# Designing a nanobody against guanylate kinase

The target is guanylate kinase from Bilateria, possibly one domain of it.

Target sequence: MVQKGPRPLVLCGPSGSGKSTLLKRLLKEFPDKFGFSVSHTTRAPRPGEKDGIHYHFTNKDDMLAAIEKGEFLETATFSGNMYGTSKKAVEHVRRTGRICVLDIEMEGVKQVKKTDLDPLLVFVMPPSIEELERRLRARNTEQEDALKKRLETAKREIEFGKF

Starting nanobody, numbered sequentially like the target: QVQLQESGGGLVQPGGSLRLSCAASGLLDRILSVGWFRQAPGKEREFVAMINVLIPRTDYADSVKGRFTISRDNGKNTVYLQMDSLKPEDTAVYYCAASDSVRPGLQKVSDYQSWGQGTQVTVSS

All structures and binding outcomes here are computed, and none has been checked by experiment.

## CDR3 and CDR1 against the target's loops and helices

Q: Round 1 makes p.Asp100Ser in CDR3, where the aspartate hydrogen-bonds to target Ser15 and the backbone of Gly16. True or false: this would cost the binder some of its predicted binding.

A: True, predicted binding is lost, and the starting design remains the running best. The variant cannot be placed reliably on the target. Serine is shorter and uncharged, so it probably cannot hold this loop as the carboxylate does.

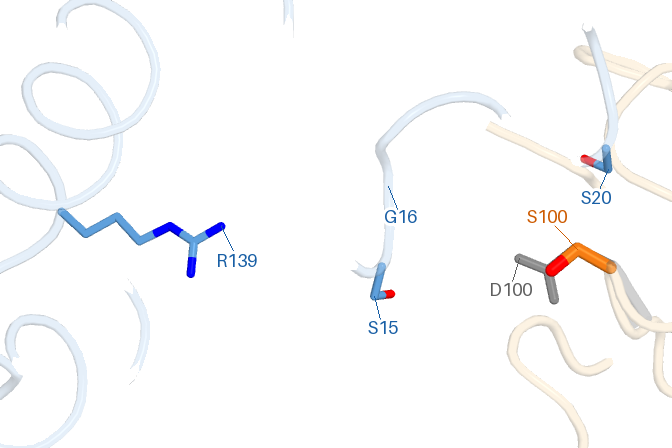
The p.Asp100Ser site near target Ser15 and Gly16, with the old side chain gray, the new one orange and target residues blue. Each close-up shows one of several predicted models, with close polar atoms joined by dashes; the text goes by what most predictions agree on, which may be fewer bonds.

Q: In round 2, p.Arg30Glu changes a CDR1 arginine that lies close to target Arg135 and Arg139. Would swapping the running best for this variant improve our hit?

A: Yes, it is a predicted improvement and becomes the running best. Glu30 forms a salt bridge with target Arg139, although binder Gln107 loses its hydrogen bond to target Ser79. Turning repulsion into attraction likely explains the gain.

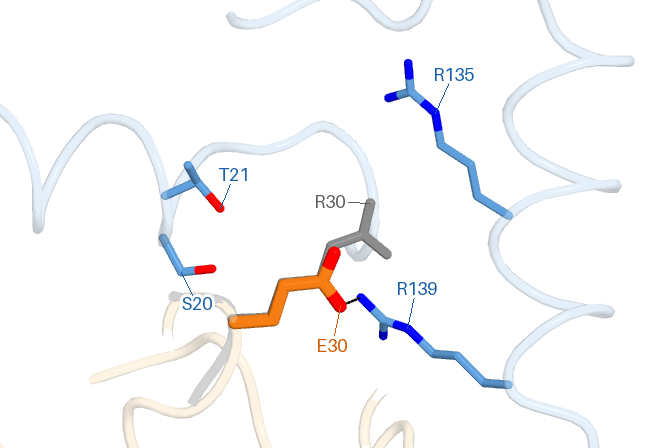
Mutation p.Arg30Glu with target Arg135 and Arg139.

Q: Round 3 tries p.Gly105Lys at a CDR3 glycine that only grazes target Phe78. What is the verdict?

A: Strongly detrimental in the prediction, so it is dropped. No dependable binding arrangement emerges. There may be no room for a long, charged side chain, or the loop may need a backbone shape that glycine allows.

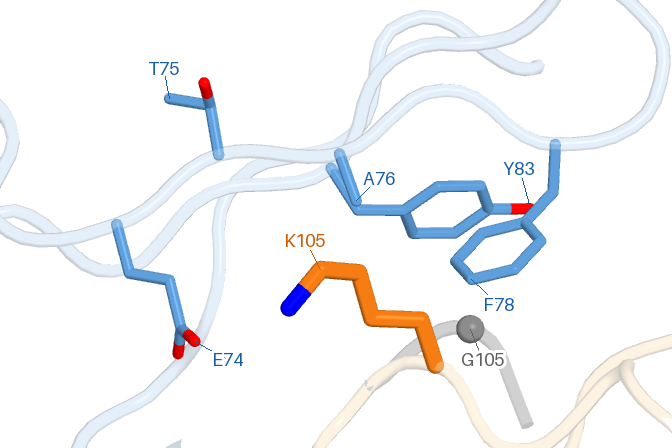
Mutation p.Gly105Lys with target Glu74, Phe78 and Tyr83.

Q: Round 4 brings p.Asp29Lys to CDR1, where the aspartate rests against target Lys24. True or false: the modelled binding would weaken.

A: True, it weakens, and Asp29 stays. Lys29 packs against target Thr21 and makes a backbone hydrogen bond to Ser20, but it also sits near Arg25. This positively charged stretch of helix probably suits an acidic partner better.

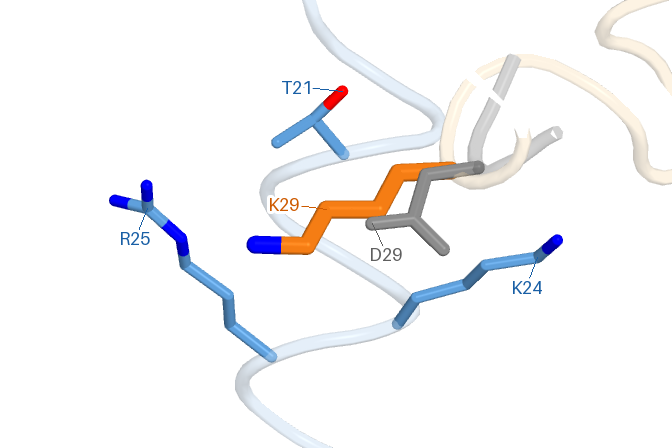
Mutation p.Asp29Lys with target Thr21, Lys24 and Arg25.

## Around target Phe36, Phe78 and Lys24

Q: Round 5 tests p.Ile55His at a CDR2 isoleucine lying against target Phe36. Would this variant make a better hit than the running best?

A: No, it is a predicted setback and is discarded. Its position on the target is too uncertain to read contacts from. Polar histidine is plausibly a poorer partner for the phenyl ring than hydrophobic isoleucine.

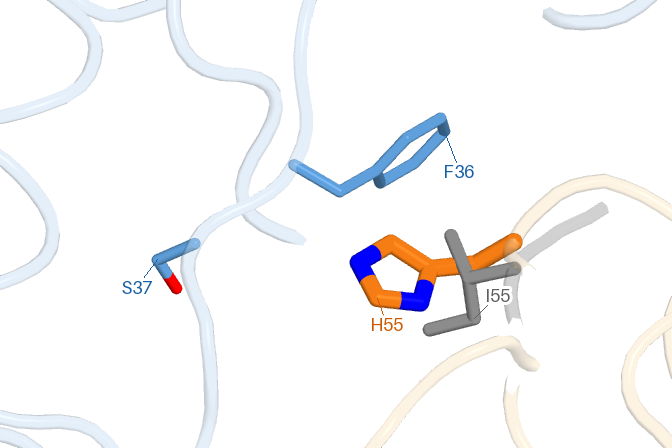
Mutation p.Ile55His with target Phe36 and Ser37.

Q: In CDR3, Gln107 packs against target Phe78 and hydrogen-bonds to Tyr83. What is the verdict on round 6, p.Gln107Ile?

A: Detrimental to computed binding, so the running best stands. Ile107 still touches target Phe78 but no longer engages Tyr83. Binder Lys108 also leaves Phe78, while binder Gln113 gains a backbone hydrogen bond to target Thr141. Giving up Tyr83 with no replacement contact there may be the main cost.

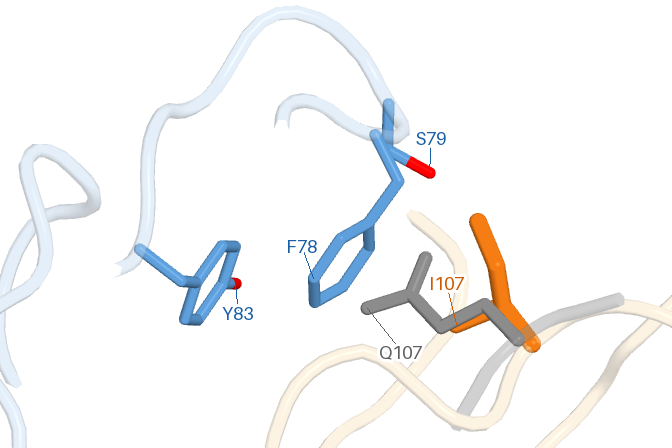
Mutation p.Gln107Ile with target Phe78, Ser79 and Tyr83.

Q: Round 7 returns to the CDR1 aspartate beside target Lys24, with p.Asp29Ile. True or false: some predicted binding would be lost.

A: True, and the mutation is not kept. Ile29 packs against target Thr21 and Lys24, with a backbone hydrogen bond to the latter. Other contacts shift both ways: binder Asp59 gains a salt bridge to target Arg46 but lets go of Tyr83, and binder Ser110 loses its backbone bond to target Arg150. Both lysine and isoleucine remove a negative charge beside a basic helix, which may be their shared problem.

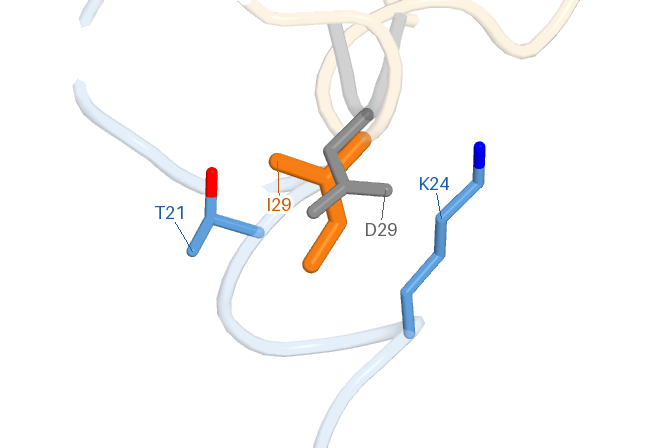
Mutation p.Asp29Ile with target Thr21 and Lys24.

## CDR3 around target Ser15, Asp103 and Arg139

Q: Round 8 makes p.Gln113Val, at a CDR3 glutamine that hydrogen-bonds to target Ser15 and packs against Ser15, Arg139 and Arg150. Would adopting it improve our hit?

A: No, the prediction shows a lateral change, and Gln113 stays. Val113 only brushes target Ser15, while binder Glu30 gains a backbone hydrogen bond to target Ser20. The glutamine's contacts apparently contribute little, or their loss is offset.

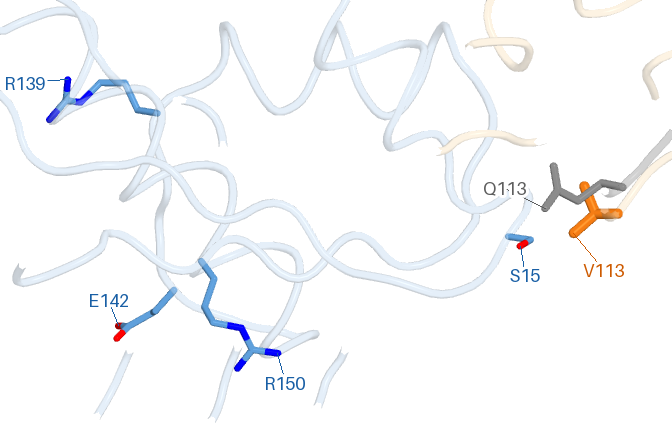
Mutation p.Gln113Val with target Ser15, Arg139 and Arg150.

Q: Val102 in CDR3 touches target Phe36 and Asp103, with a backbone hydrogen bond to the latter. What is the verdict on round 9, p.Val102Trp?

A: Beneficial in the model, and it joins Glu30 in the running best. Trp102 keeps those contacts, adds packing against target Leu11, Leu23, Val101 and Leu102, and hydrogen-bonds to the Val101 backbone. Elsewhere, binder Asp59 loses target Tyr83, and binder Arg103 loses target Ile104. The large indole seems to fill a hydrophobic pocket that valine leaves partly empty, with its ring NH able to add a polar anchor.

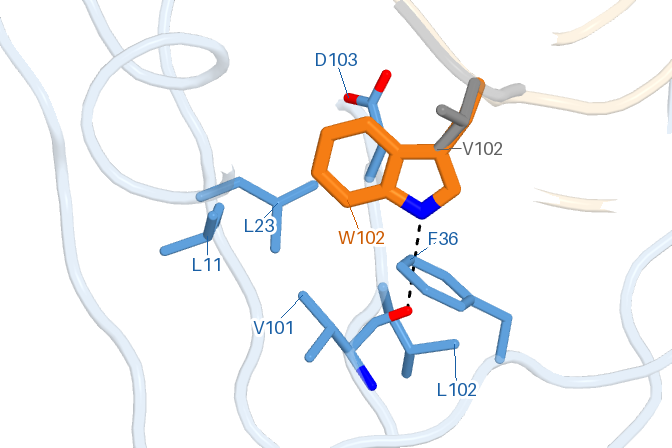
Mutation p.Val102Trp with target Leu11, Leu23, Phe36, Val101, Leu102 and Asp103.

Q: Round 10 tries p.Arg103Tyr in CDR3. The arginine lies near target Lys19, packs against Asp103 and Glu105, and forms a salt bridge with that aspartate. True or false: the mutation would reduce predicted binding.

A: True, so the arginine stays. Tyr103 keeps only the packing against target Asp103, and binder Trp102 loses its hydrogen bond to target Val101. Pairing with the acidic patch probably outweighs any repulsion from target Lys19.

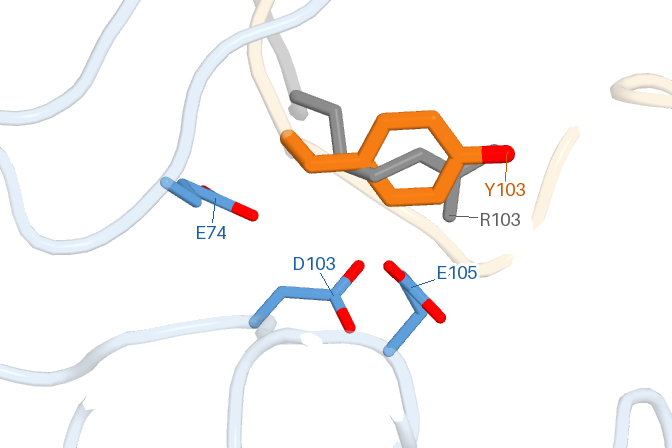
Mutation p.Arg103Tyr with target Glu74, Asp103 and Glu105.

Q: Round 11 makes p.Ser114Gln at a CDR3 serine with no lasting target contact. Would this variant give us a better hit?

A: No, it is a sideways move in the prediction and is not carried forward. Gln114 reaches target Arg139, and binder Arg103 regains target Ile104. These added touches are apparently too light to matter.

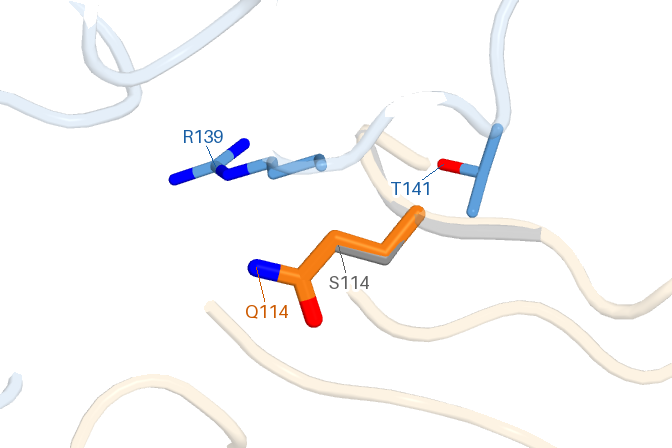
Mutation p.Ser114Gln with target Arg139 and Thr141, the old binder laid onto the new pose.

Q: Ser101 in CDR3 hydrogen-bonds to target Asp103. What is the verdict on round 12, p.Ser101Arg?

A: Neutral for predicted binding, so Ser101 remains. Arg101 forms salt bridges with target Asp103 and Glu105 but comes close to Lys19. Binder Arg103 trades its own salt bridge to that aspartate for a backbone hydrogen bond, and binder Trp102 loses its bond to target Val101. The two arginines may compete for one acidic patch, leaving no net gain.

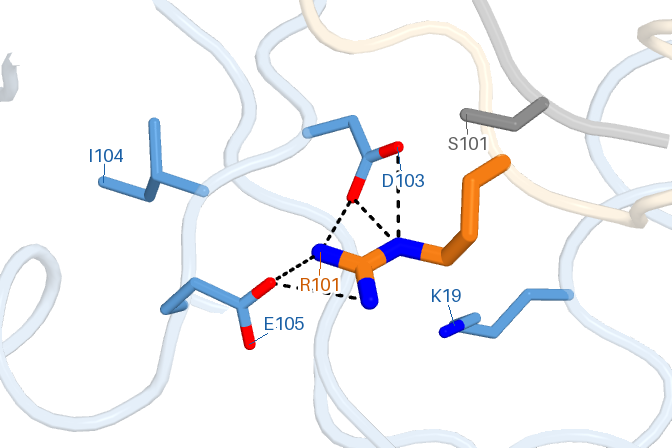
Mutation p.Ser101Arg with target Lys19, Asp103 and Glu105.

## CDR2 and CDR3 at target Arg43, Asp103 and Phe78

Q: Round 13 tests p.Thr58Gln in CDR2, where the threonine makes a backbone hydrogen bond to target Arg43. True or false: this would cost some modelled binding.

A: False, modelled binding is retained at about the same level, and the running best is unchanged. Gln58 makes the same bond. A main-chain contact can survive a change of side chain, which likely explains the tolerance.

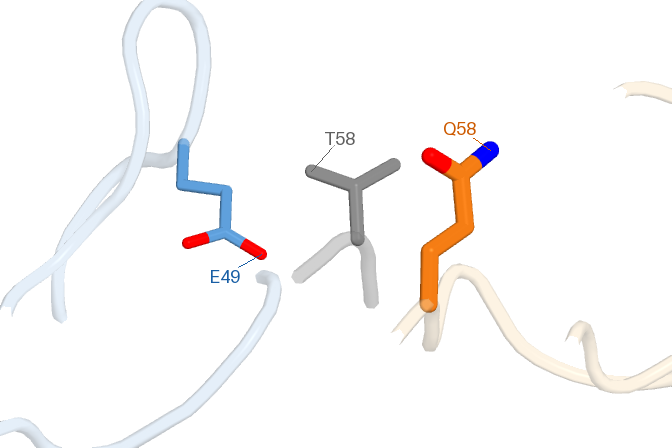
Mutation p.Thr58Gln with target Glu49.

Q: Round 14 applies p.Arg103His to the CDR3 arginine that forms a salt bridge with target Asp103 and lies against Glu105, near Lys19. Would switching to this variant improve our hit?

A: No, the model shows a setback, and the mutation is set aside. His103 only packs against target Asp103. Binder Pro104 loses target Ser39, though binder Asp59 gains a salt bridge to target Arg46. Like tyrosine, the mostly uncharged histidine lacks arginine's long, positive side chain, which this site appears to favor.

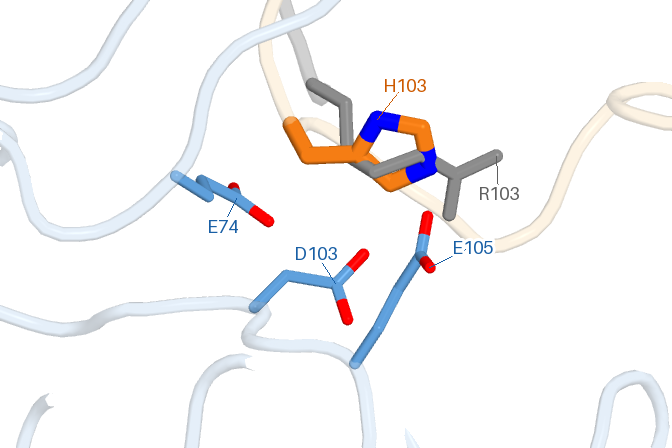
Mutation p.Arg103His with target Glu74, Asp103 and Glu105.

Q: Round 15 makes p.Gln107Phe, at the CDR3 glutamine that touches target Phe78 and hydrogen-bonds to Tyr83. What is the verdict?

A: Beneficial by prediction, making it the new running best. Phe107 packs against both target rings. As with isoleucine, the hydrogen bond disappears and binder Lys108 leaves target Phe78, but phenylalanine stays in contact with Tyr83. That suggests the gain comes from spanning both aromatic residues, which hydrophobicity alone does not ensure.

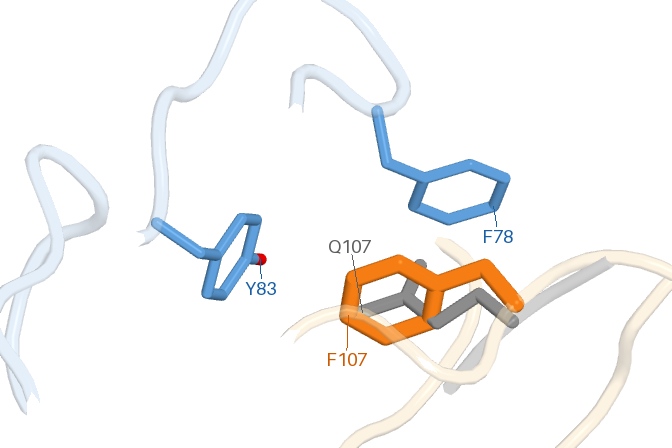
Mutation p.Gln107Phe with target Phe78 and Tyr83, the old binder laid onto the new pose.

## The whole interface

The best design overall carries p.Arg30Glu, p.Val102Trp and p.Gln107Phe. It is predicted to bind far better than the starting nanobody, though its modelled interface is only moderately certain.

Final sequence: QVQLQESGGGLVQPGGSLRLSCAASGLLDEILSVGWFRQAPGKEREFVAMINVLIPRTDYADSVKGRFTISRDNGKNTVYLQMDSLKPEDTAVYYCAASDSWRPGLFKVSDYQSWGQGTQVTVSS

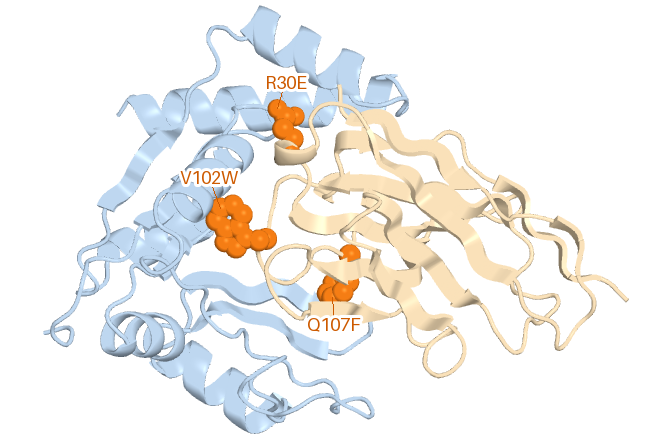
The final complex, with the target pale blue, the binder pale orange and the side chains that differ from the start as orange spheres.

The predictions favor aromatic side chains at two binder positions: tryptophan at 102, in the pocket lined by target Leu11, Leu23, Phe36, Val101 and Leu102, and phenylalanine at 107, across target Phe78 and Tyr83. Binder Ile55 adds hydrophobic contact with target Phe36.

They also favor matched polar partners. Binder Asp29 faces the helix bearing target Lys24, Glu30 pairs with target Arg139, Asp100 holds the loop at target Ser15 and Gly16, and Arg103 meets target Asp103 and Glu105. Binder Asp59 forms salt bridges with target Arg43 and Arg46 in the final model, but its importance is untested.

The single substitutions tried at binder positions 58, 101, 113 and 114 make little predicted difference. The predictions argue against positive charge at binder positions 29 and 30, isoleucine at 29 or 107, histidine at 55, serine at 100, tyrosine or histidine at 103, and above all lysine in place of Gly105.